# Designing a minibinder for a Cupriavidus phage head-tail adapter protein

How can a small protein cover an oily patch while accommodating the charges at its rim? This site on the phage head-tail adapter protein from Cupriavidus poses that problem, with aromatic rings and a methionine lying beside acidic side chains.

Target sequence: MGFDPAVFWSAFRSAGMLTTASWSGGPDFDVGFEEPETLMVEGALHVAERTIEYQTQDAPTLRRDDVVTIDGKRYRLSQTPQKQGDGFFSRAVLETAP

Starting binder, 82 residues: SNPKAVIKTLDTVIKAYLKAEEKPYSVRHMLLSFLTKSAILIAGSKKAKEEVVKKIEKLKKKEKDEDVKKELENIIKQVKNN

Modelled complex:
């Protein structure tokens, strides 16, 4: 019997770890939204990438340059989303958009 | 935000992980991601930290994959250092 990753996604939702992304390409969908903290490394500031992780089936046509709205702010996918491992989850890097 | 909800959900996640016959990248990633985020959410509760460490230690003893074991050790350290 294969494992159903949706159990994990439900657990993320129940624990308050997901937020809603909206876009023009389809229905709203849940994402794991990561905003990086600024880090001091050897006297210089470093900023990790801003990302979303989501179930691929929730937004299968999401692509580079699409705009998503999260918590009232607009973000553009700066790269093509990357399917993770067996492809059940995708990860995308975001940049702020006007 | 609710340590009790996080701990209950953690039991569900661990049970699902241990029951899985195959543990491909997505399964391992989801487990480790959930545990890492849980560590952040419970940072303000010493009791919850102790309980979560206990649960992760039990999981580590059952885990056969050495890379996952190493990541579980790192998460335990993160919980204790929060």

Every structure here, and every gain or loss, is a computed estimate rather than a measurement. Each trial mutates the baseline, the best design so far. Mutated residues belong to the binder, and the residues they touch belong to the target.

## Y25W and V27A

In helix 2, Y25 rests against Q84 and G85, and V27 against F3. Are Y25W and V27A likely to harm binding?

No, they likely help, and this becomes the baseline. Both positions keep their partners, while binder P24 and S26 gain contact with F3, and S26 adds a backbone hydrogen bond to D86. The smaller alanine may let the helix settle closer.

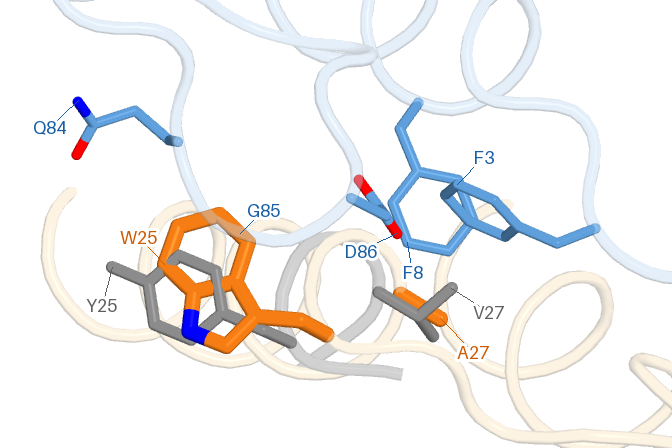
Y25W and V27A near target F3, F8 and Q84–D86, with old side chains gray, new ones orange and target residues blue. Only one of the repeated predictions is pictured each time, with dashes for its possible hydrogen bonds; a bond that most other predictions lack is treated as absent in the text.

## A16G, E21F and A27V

A16 in helix 1 contacts F8, loop residue E21 grazes M1, and A27 meets F3. Do A16G, E21F and A27V weaken or strengthen binding?

They are predicted to weaken it, leaving no reliable binding arrangement. Glycine may loosen helix 1, but its effect cannot be separated from the others.

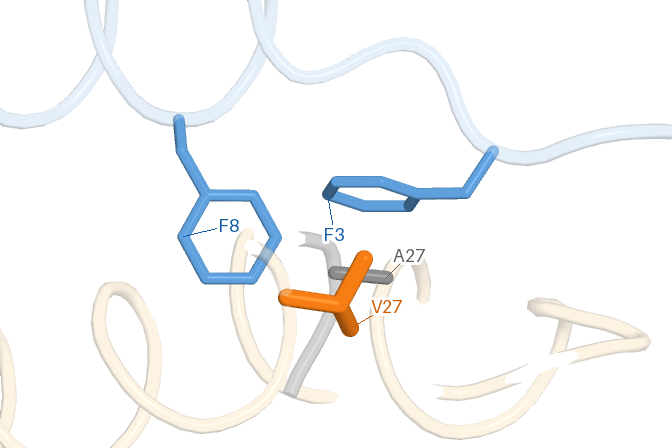
A27V beside target F3 and F8.

## W25V

W25 lies across Q84 and G85. How does W25V affect binding?

Predicted binding is impaired. Valine only brushes G85, and neighboring binder S26 loses its contacts with F3 and F89 and its backbone bond to D86. A broad ring probably steadies this end of the helix.

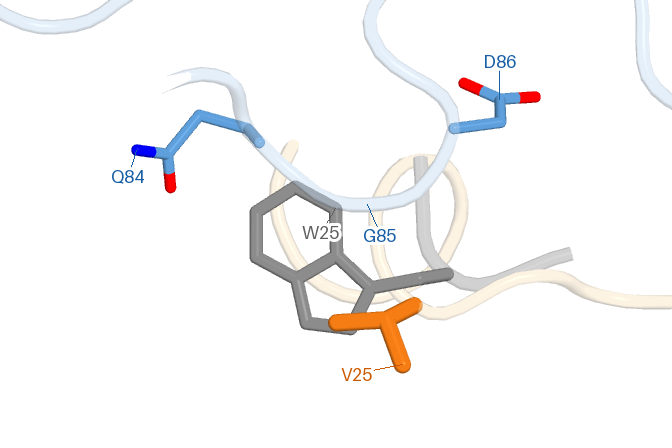
W25V beside target Q84, G85 and D86.

## V6Q, M30D and F34L

V6 skims A15. In helix 2, M30 nestles among F8, W9, F12 and F89, while F34 covers A11, F12, A15 and M17. Is the binder worse after V6Q, M30D and F34L?

Yes, it is predicted to bind far worse, with no dependable pose. Burying aspartate's charge among aromatic rings is a plausible cause.

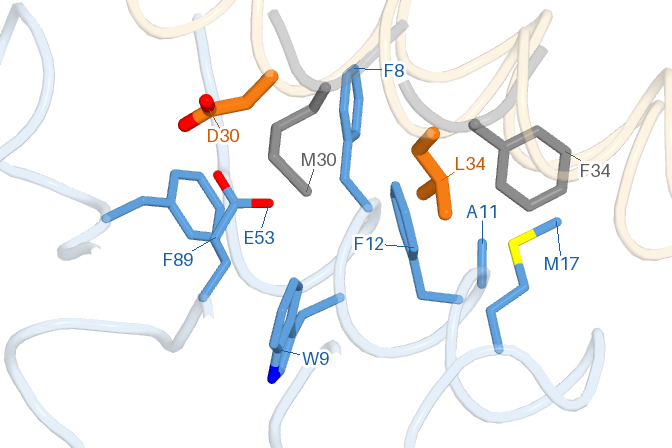
M30D and F34L overlaid on the baseline pose, near target F8, W9, F12, M17 and F89.

## V13A, M30Q and L41T

V13 lightly touches F8 and A11, M30 fills the aromatic pocket, and L41 leans on M17. Does the V13A, M30Q and L41T variant hold on as well?

No, its modelled hold is weaker. A13 contacts F8, but T41 scarcely reaches M17, and Q30 loses W9 while hydrogen bonding to E53. The new bond apparently cannot repay the lost nonpolar contact.

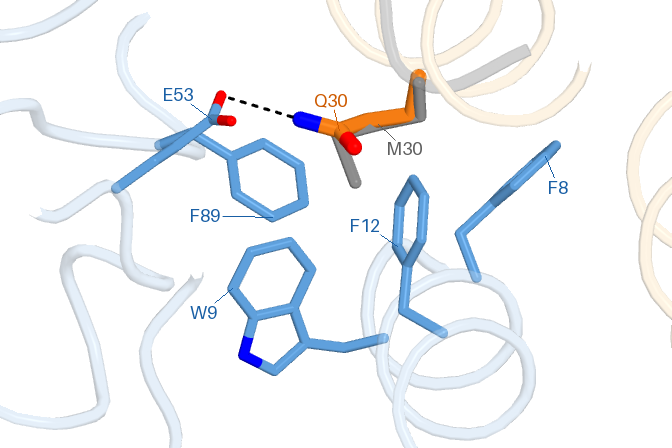
M30Q among target F8, W9, F12, E53 and F89.

## M30N

M30 touches F8, W9, F12 and F89. Is M30N alone likely to be harmful?

Yes, harm is predicted. Asparagine keeps the three phenylalanines but misses W9, and binder S26 and K37 lose F3 and F12, respectively. The pocket seems to prefer a long, nonpolar side chain.

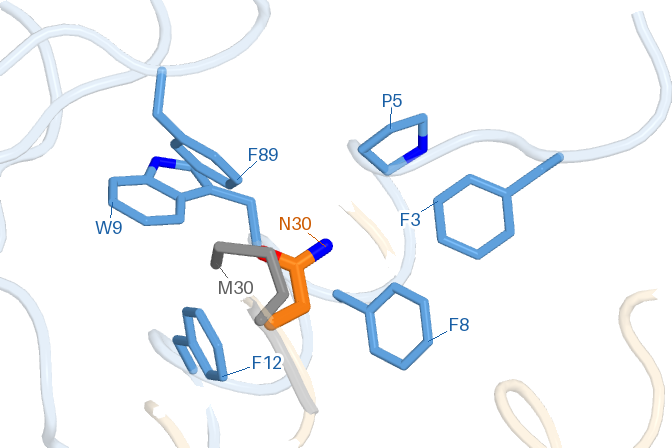
M30N among target F8, W9, F12 and F89.

## A16L, L31R and S38P

A16 sits against F8, while L31 and S38 in helix 2 just reach F8 and M17, respectively. Do A16L, L31R and S38P weaken or strengthen binding?

They greatly weaken predicted binding, and no convincing pose emerges. Proline could disrupt helix 2, though either larger side chain might also crowd the interface.

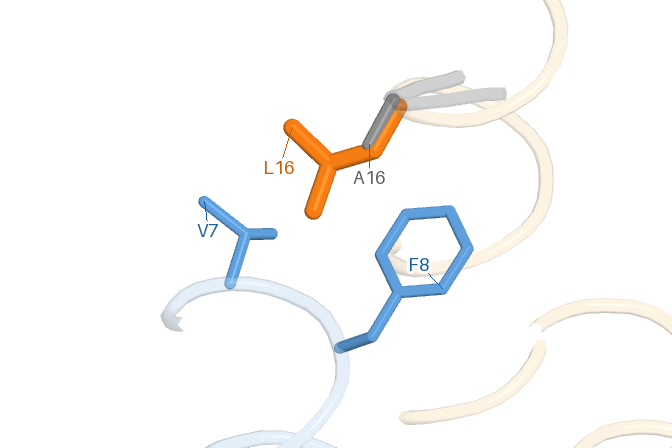
A16L overlaid on the baseline pose, beside target V7 and F8.

## F34V

Binder F34 spans A11, F12, A15 and M17. What does F34V do to binding?

It impairs predicted binding. Valine retains F12 and M17 but loses both alanines, which binder T9 now touches instead. The small branched side chain probably covers too little of this patch.

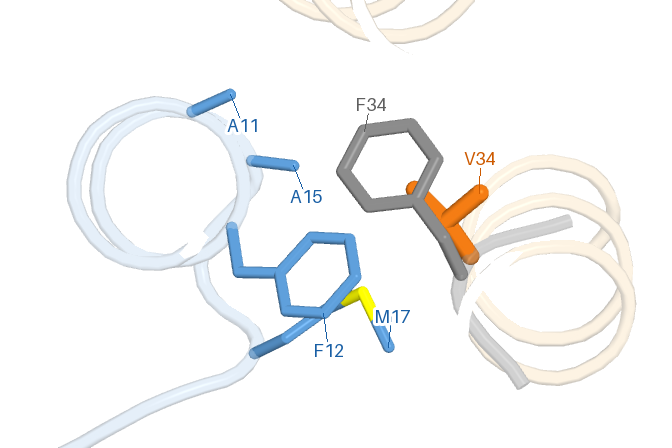
F34V beside target A11, F12, A15 and M17.

## T12V, W25Y and Q78L

T12 in helix 1 grazes V7, W25 covers Q84 and G85, and Q78 in helix 4 has no consistent partner. Is the binder worse after T12V, W25Y and Q78L?

No, it is predicted to bind better, and all three enter the baseline. Y25 keeps both partners and adds a backbone hydrogen bond to D86, while contacts at 12 and 78 are unchanged. That bond may help, but no mutation can be credited alone.

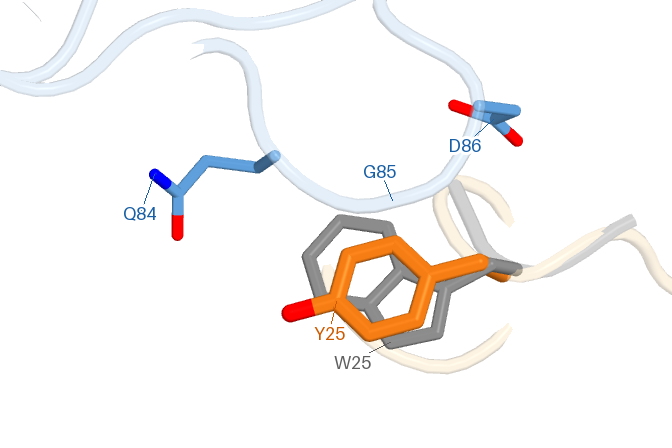
W25Y beside target Q84, G85 and D86.

## V13Y, S26V and L78Y

V13 contacts F8, and L78 has no steady partner. S26 tucks against F3, F88 and F89, bonding to D86 through both backbone and side chain. Does the V13Y, S26V and L78Y variant hold on as well?

No, its predicted hold is much weaker, without a trustworthy pose. Valine lacks serine's hydrogen-bonding hydroxyl, and tyrosine may be too bulky at 13.

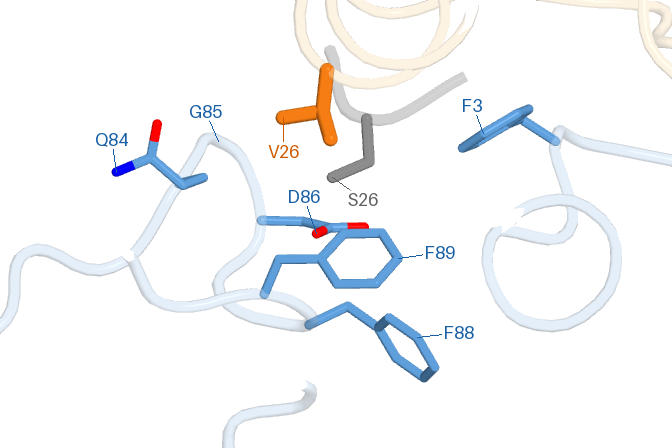
S26V near target F3, D86, F88 and F89.

## V6N, H29D and L78I

V6 brushes A15, H29 in helix 2 hydrogen bonds to E53, and L78 lacks a regular contact. Are V6N, H29D and L78I likely to be harmful?

Yes, likely very harmful, and the model finds no convincing placement. Aspartate would face the similarly charged E53, so repulsion may contribute.

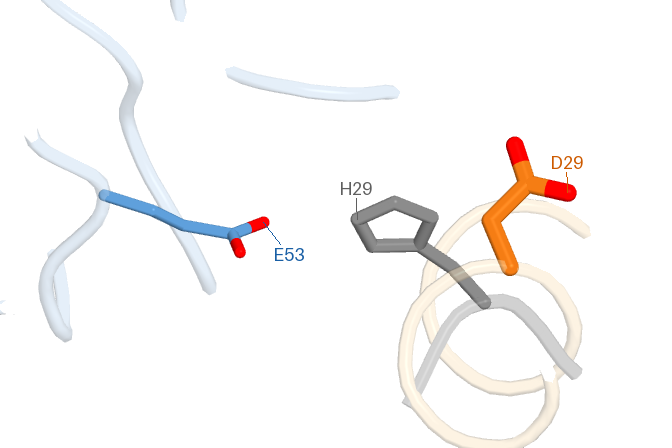
H29D overlaid on the baseline pose, beside target E53.

## E21I and S33F

E21 contacts M1, and S33 in helix 2 sits against F12. Do E21I and S33F weaken or strengthen binding?

They sharply weaken predicted binding, leaving the pose uncertain. A phenyl ring may not fit the space that serine occupies.

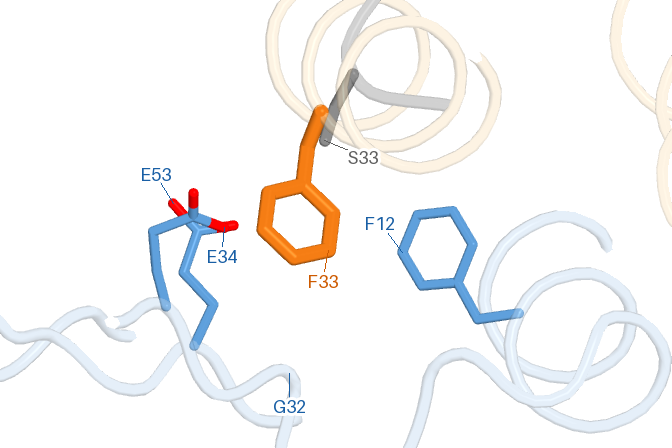
S33F near target F12, G32, E34 and E53.

## T9G

T9 in helix 1 rests on S14. How does binding respond to T9G?

Predicted binding improves, and G9 joins the baseline. Glycine only skims A11, so the contacts do not explain the gain. Removing the side chain might ease the approach between helices.

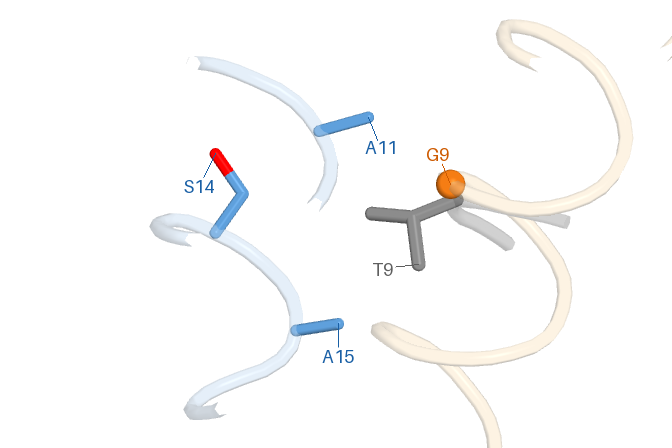
T9G near target A11, S14 and A15.

## A16E and A27V

A16 touches F8, and A27 touches F3. Is the binder worse after A16E and A27V?

Yes, it is predicted to bind far worse. V27 keeps F3, and E16 reaches F3, D4, V7 and F8, hydrogen bonding to D4's backbone. However, binder P24 loses F3, and Y25 loses Q84 and G85. The added bulk may shift the binder and puts charge beside an oily surface.

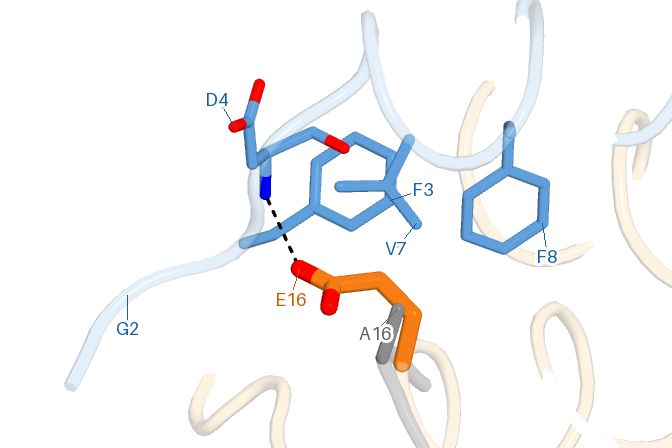
A16E near target F3, D4, V7 and F8.

## A27H, F34Y and K37I

A27 meets F3, and binder F34 covers A11, F12, A15 and M17. K37 in helix 2 lies along F12 and M17 and forms a salt bridge with target E34. Does the A27H, F34Y and K37I variant hold on as well?

No, its computed hold is far weaker. H27 adds F8 and Y34 keeps its partners, but I37 retains only M17, and binder P24 loses F3. The missing salt bridge is one likely cost.

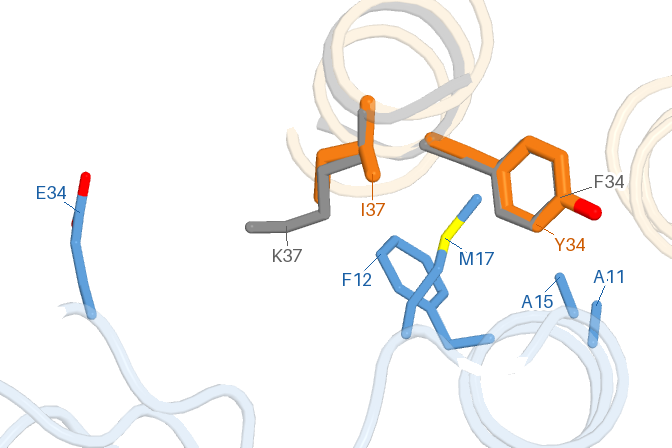
F34Y and K37I near target A11, F12, A15, M17 and E34.

## V13M, L31V and K37V

V13 contacts F8, L31 grazes it, and K37 joins F12, M17 and target E34. Are V13M, L31V and K37V likely to be harmful?

Yes, a large loss is predicted. M13 extends to A11 and F12, but V31 has no steady contact, V37 keeps only M17, and binder S33 loses F12. Lysine's reach and charge again look important, though neither trial isolates it.

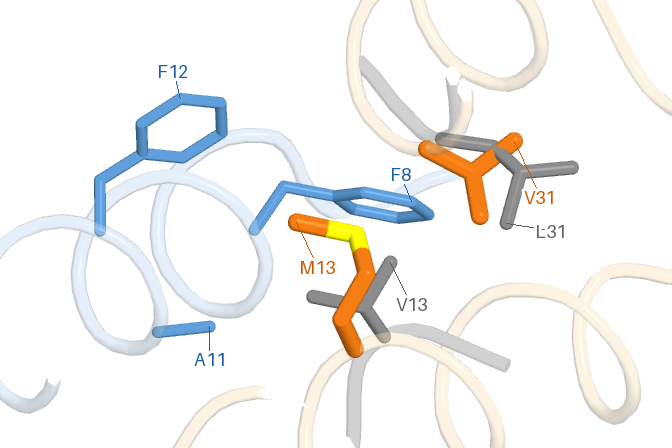
V13M and L31V near target F8, A11 and F12.

## What the target asks of a binder

The best design carries T9G, T12V, V27A and Q78L, with tyrosine restored at 25. It is predicted to bind far better than the start, through a confidently modelled interface.

Final binder: SNPKAVIKGLDVVIKAYLKAEEKPYSARHMLLSFLTKSAILIAGSKKAKEEVVKKIEKLKKKEKDEDVKKELENIIKLVKNN

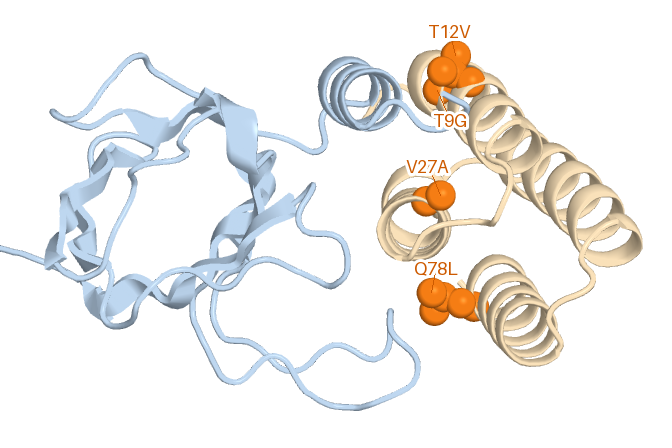
The final complex, with the target pale blue, the binder pale orange and side chains that differ from the start as orange spheres.

Helix 2 carries most of the interface. Single mutations show that the predictions favor an aromatic ring at binder position 25 against Q84 and G85, long nonpolar M30 in the aromatic pocket, and broad F34 over A11, F12, A15 and M17. They also favor glycine over threonine at 9.

Combined mutations suggest, less firmly, keeping the polar partners: binder S26 for target D86, H29 for E53, and K37 for E34. They also point toward small residues at 16, 27 and 33. The predictions disfavor polar side chains at 30, negative charge facing the acidic rim, proline within helix 2, and extra bulk where the binder already fits closely.